Q: The target is the AbiEi antitoxin C-terminal domain-containing protein from Actinomycetes.

Target sequence: MPHARDRLLEGAFDSHGFVRRVDALREGHSPHALKQLVARGYLEKVAHGVYRVTVVPVSEYDDLHLAVLWTGVDEAALSHETALDLYGLSDVNPDRIHVTVPRRCRIRRAGADGIEVHYQDLDTRQIGWFEQIPTVTAATAIAQCIDTGTPTYLLRQALTAARETGRVTPSESADLRRRLANRDTAER

Starting minibinder sequence: YSDTDVDALSKEEAIELIKILAKKYPGHFKLLIDAFVKEVKKKHGIKDDDNSMDPFTSEEAKELARYAIKFLEMLDDMEAEEENN

A: Every structure and binding outcome here is a computational prediction, with no laboratory measurement behind it.

Q: What does K42->Y do in the binder's second helix?

A: The starting design, our baseline, has no reliable placement on the target, so K42's partners are unknown. The replacement is predicted to be deleterious. It trades a flexible, positive side chain for a ring, but the variant cannot be placed either, leaving the cause open.

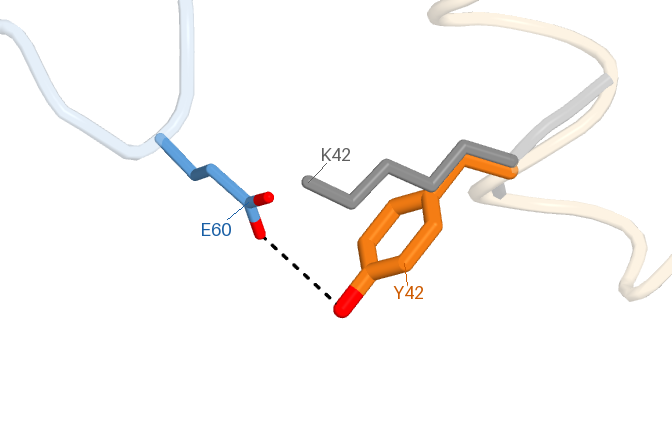
K42->Y near target E60, with the old binder laid onto the new pose, the old side chain gray, the new one orange and target residues blue. Each close-up shows one of several predicted models, with close polar atoms joined by dashes; a bond that most other predictions lack is treated as absent in the text.

Q: And L32->A, in the same helix?

A: L32 has no assignable contacts, and the predicted effect is negative. Alanine removes most of a hydrophobic side chain, which may cost packing, though no trustworthy pose shows where.

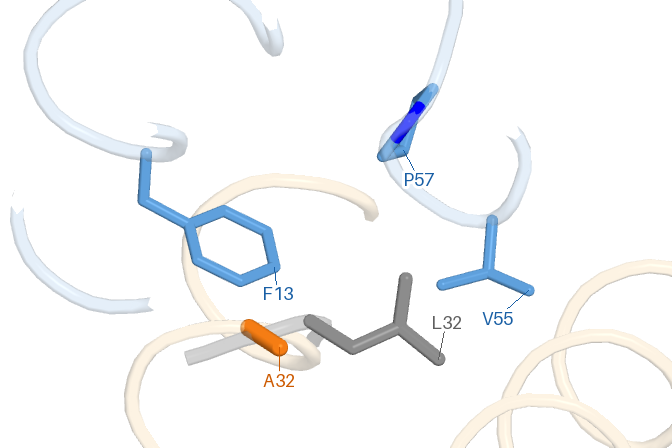
L32->A beside target F13, V55 and P57.

Q: What about D77->E with E82->Q, in the third helix?

A: What the old residues touch is uncertain. Together the replacements are predicted to be neutral. Lengthening one acid and removing the other's charge leaves the placement unresolved, and neither is kept.

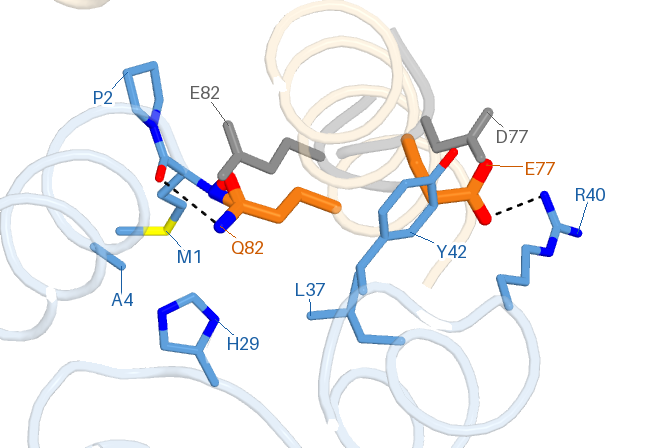
D77->E and E82->Q, with target residues including P2, L37, R40 and Y42.

Q: How does F71->I fare in that helix?

A: F71's partners are likewise unknown, and this step is predicted to be deleterious. Branched isoleucine may fill space less well than a flat ring, but there are no dependable contacts to confirm that.

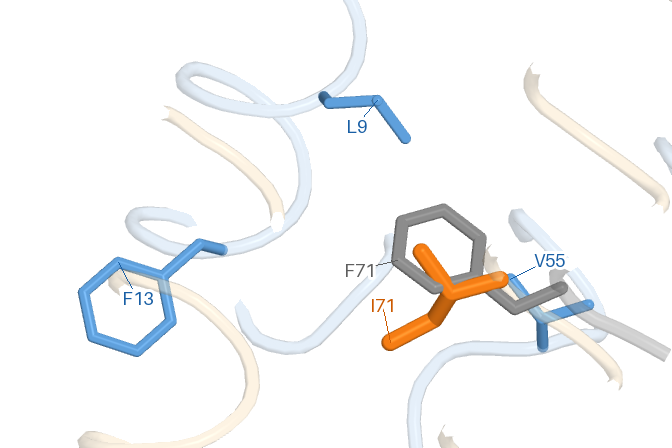
F71->I beside target L9, F13 and V55.

Q: What happens with H28->E, in the second helix?

A: H28 cannot be matched to a target residue. The predicted effect of putting an acid there is negative, for reasons the uncertain pose cannot reveal. The starting design remains the baseline.

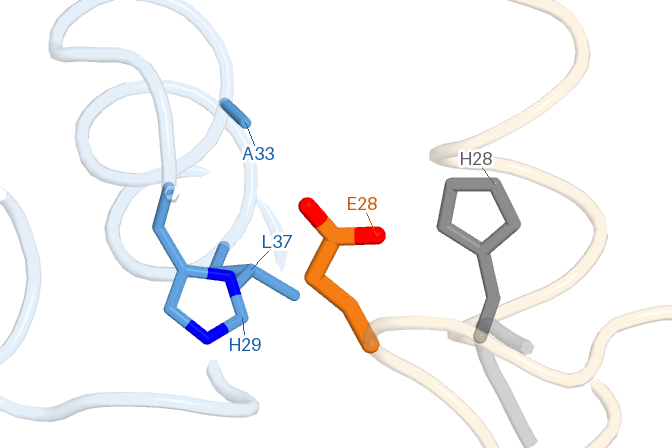
H28->E near target H29, A33 and L37, with the old binder laid onto the new pose.

Q: And Y25->H, in the loop before that helix?

A: Y25 has no known partner. This replacement is predicted to be beneficial and joins the baseline, which now has a pose clear enough to read. H25 makes no consistent target contact, so the gain may be indirect, perhaps through the loop's shape.

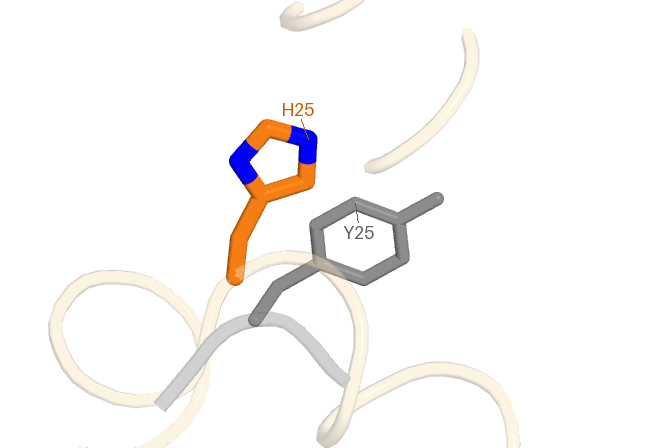
Y25->H, with no target residue close enough to draw.

Q: What does E79->D do in the third helix?

A: E79 forms a salt bridge with target R5. Shortening it is predicted to be neutral, so the baseline stands. D79 makes the same bridge, suggesting that either acid has enough reach.

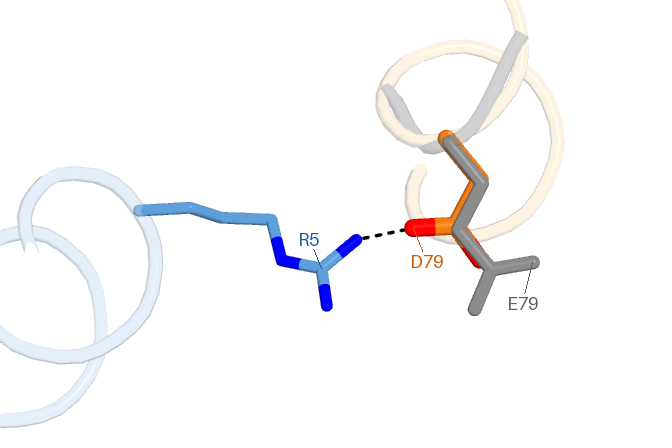
E79->D beside target R5.

Q: And nearby E81->Y?

A: E81 pairs its charge with target R40. The prediction is essentially unchanged, and E81 stays. Tyrosine rests against the same arginine, so ring packing may make up for the lost salt bridge.

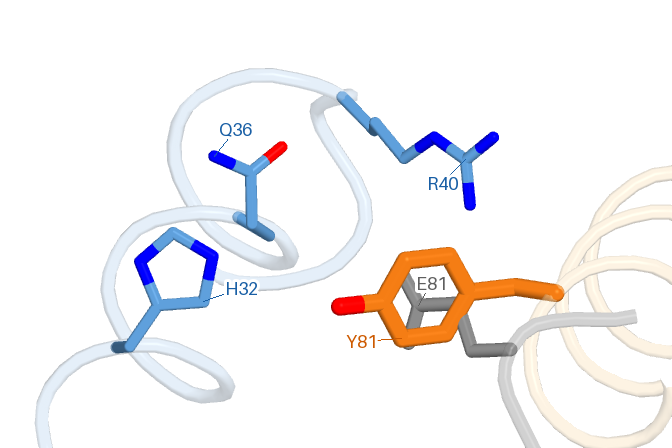
E81->Y with target H32, Q36 and R40.

Q: Suppose K70->G and D77->A come together in that helix?

A: K70 hydrogen-bonds to the backbone of target G41 and lies against target Y42 and V55. D77 touches that same tyrosine and hydrogen-bonds to it. The predicted effect is negative, and the pose becomes unreliable. Both replacements remove hydrogen-bonding groups, and glycine may loosen the helix, but their shares cannot be separated.

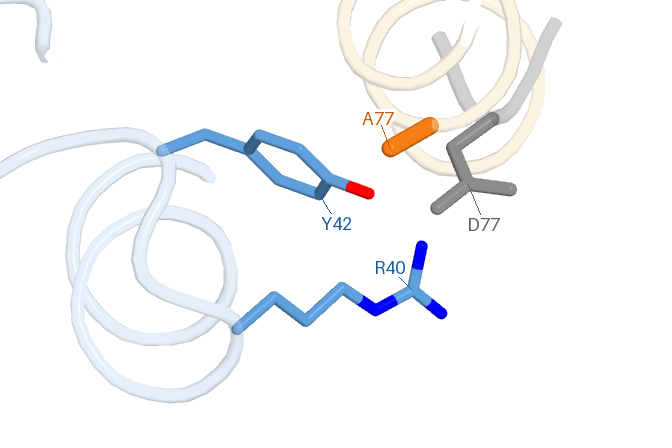
D77->A beside target R40 and Y42.

Q: What about F71->H with E82->P?

A: In this baseline F71 sits on a hydrophobic patch of target L9, F13 and V55, while E82 only grazes target P2 and R5. The pair is predicted to be strongly deleterious, with no clear placement left. Polar histidine probably suits the patch poorly, and proline may disrupt the third helix's end. Either could contribute.

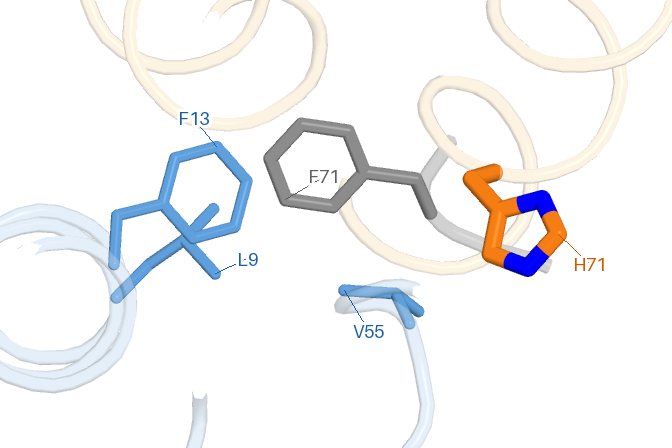
F71->H with target L9, F13 and V55.

Q: And K38->N, in the second helix, combined with F71->I?

A: K38 makes a salt bridge with target E131, and F71 covers the patch just described. Here the predicted effect is strongly negative, and the new contacts are unresolved. F71->I alone is unfavorable in the starting design, so losing the ring plausibly matters again, and losing lysine's charge may add to it.

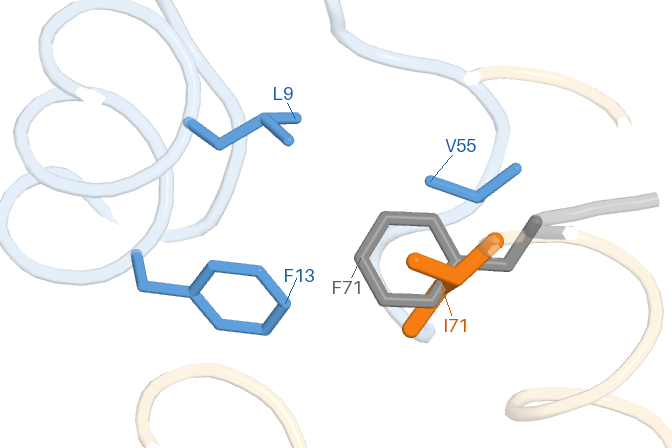
F71->I against target L9, F13 and V55.

Q: How does M78->D fare in the third helix?

A: M78 nestles against target R5 and L37. This step is predicted to be strongly deleterious and leaves no dependable pose. Although an acid could pair with arginine, the site seems to need methionine's long, nonpolar chain against the leucine and the arginine's stalk.

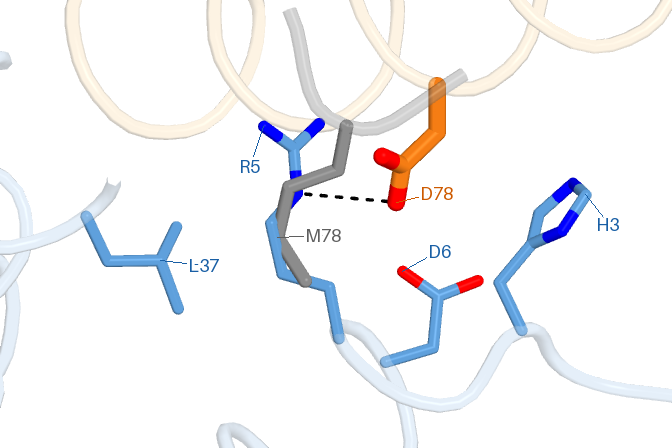
M78->D among target H3, R5, D6 and L37.

Q: What of L32->W with F36->I, in the second helix?

A: L32 contacts target F13 and P57, and F36 also leans on that proline. The combination is predicted to be deleterious, so the baseline still carries only Y25->H. The variant's placement is uncertain. Tryptophan might crowd position 32, or isoleucine might cover the proline less well than a ring.

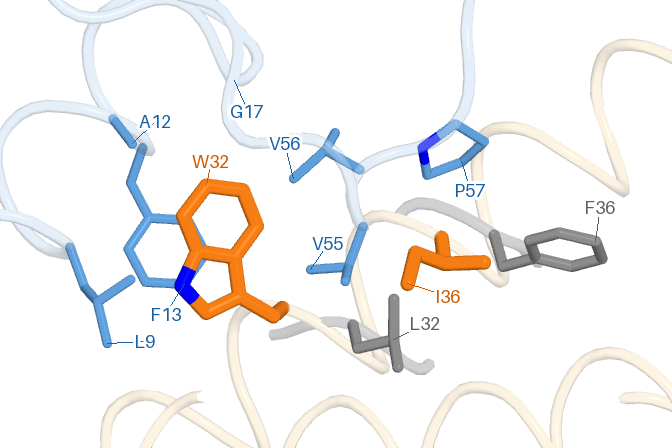
L32->W and F36->I, with target residues including F13, V55 and P57.

Q: And D77->K together with E81->Y?

A: D77 packs against and hydrogen-bonds to target Y42, while E81 bridges to target R40. The predicted effect is large and negative, with no reliable new contacts. Since E81->Y alone is neutral on this baseline, D77->K is the likelier cause. Lysine may forfeit the hydrogen bond and repel the nearby arginine.

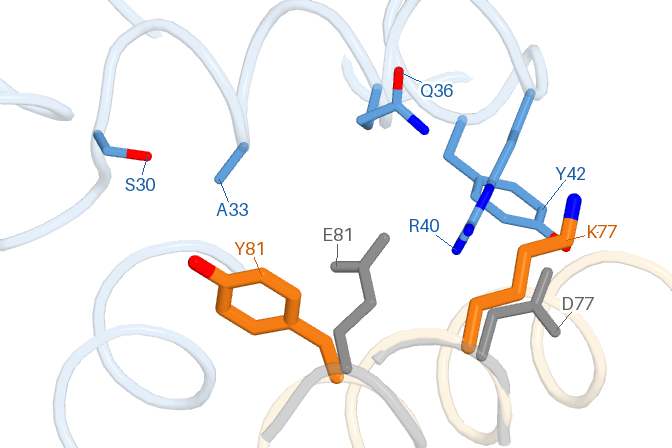
D77->K and E81->Y near target Q36, R40 and Y42, with the variant laid onto the earlier design's pose.

Q: What does F36->W do?

A: F36 rests on target P57. The replacement is predicted to be strongly beneficial and enters the baseline. W36 keeps the proline contact and adds a hydrogen bond to the backbone of target V55. Its ring NH, which phenylalanine lacks, probably helps anchor the helix.

Other contacts shift too. Binder L32 moves from target P57 to V55, binder E39 gains target P57, and binder E73 gains target Y42. Meanwhile binder Y67 loses target P57, and binder M74 loses target V55.

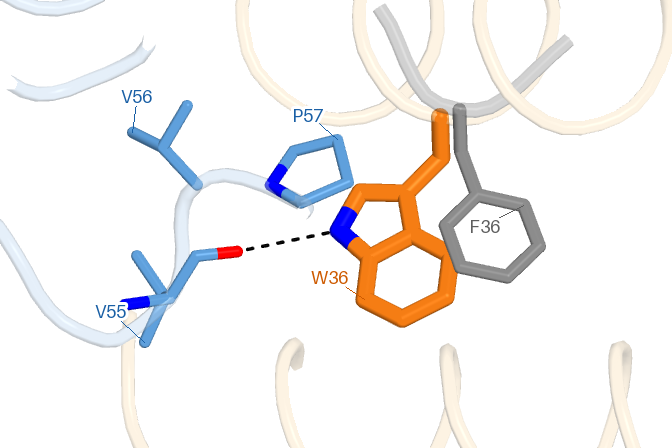
F36->W beside target V55, V56 and P57.

Q: And G27->K in the second helix with Y67->N in the third?

A: G27 has no lasting target contact, and Y67 lies against target T54 and V55. The predicted effect is positive, and both are kept. K27 also lacks a steady partner, while N67 retains only target V55, so these contacts do not explain the gain. Replacing glycine may stabilize the helix, or a smaller residue 67 may ease the fit, but neither is isolated.

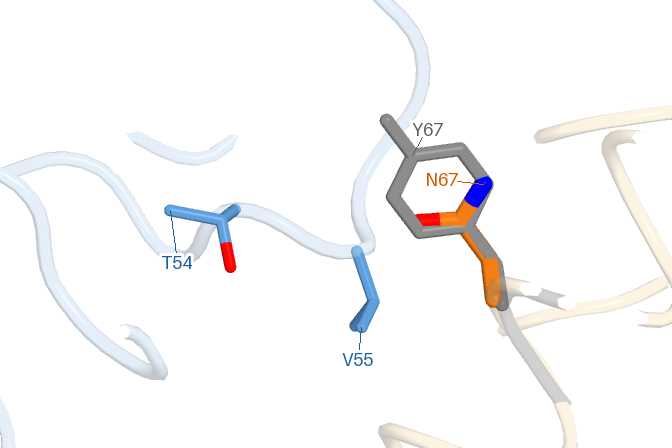
Y67->N beside target T54 and V55.

Q: Which design ranks highest overall?

A: The one carrying Y25->H, G27->K, F36->W and Y67->N, whose combined predicted effect relative to the start is strongly positive. Its interface is modelled with confidence.

Final sequence: YSDTDVDALSKEEAIELIKILAKKHPKHFKLLIDAWVKEVKKKHGIKDDDNSMDPFTSEEAKELARNAIKFLEMLDDMEAEEENN

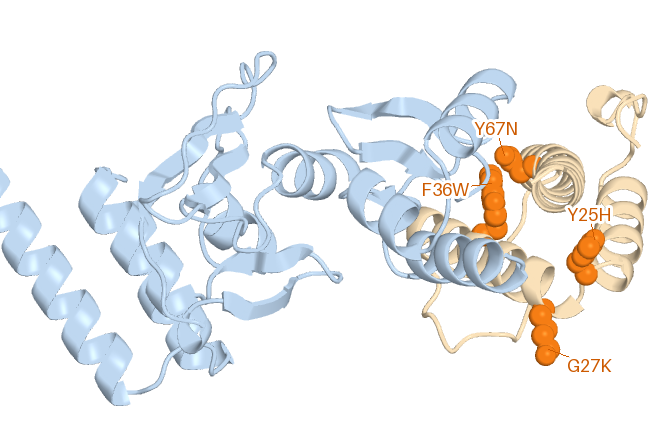
The whole final complex, with the target pale blue, the binder pale orange and side chains that differ from the start as orange spheres.

Q: What does this target want from a binder?

A: The predictions favor two helices presenting a hydrophobic face. Binder L31, L32, A35 and F71 surround target F13, with F71 also reaching target L9 and V55. Binder M74 meets target Y42 and V53, and binder M78 meets target R5 and L37. At binder position 36 they favor tryptophan, which both covers target P57 and hydrogen-bonds to the target's backbone.

Polar contacts border that face. Binder H28 hydrogen-bonds to target D6, binder K42 pairs with target E131, and binder K70 hydrogen-bonds to target T54 and the G41 backbone. An acid at binder position 77 suits target R40 and Y42, while binder positions 79 and 81 tolerate aspartate and tyrosine, respectively.

The predictions argue against trimming binder L32 to alanine, giving up the F71 ring, placing tyrosine at 42, or putting an acid at 28 or 78. Paired replacements also suggest avoiding a positive charge at 77 and, less certainly, glycine or proline in the third helix.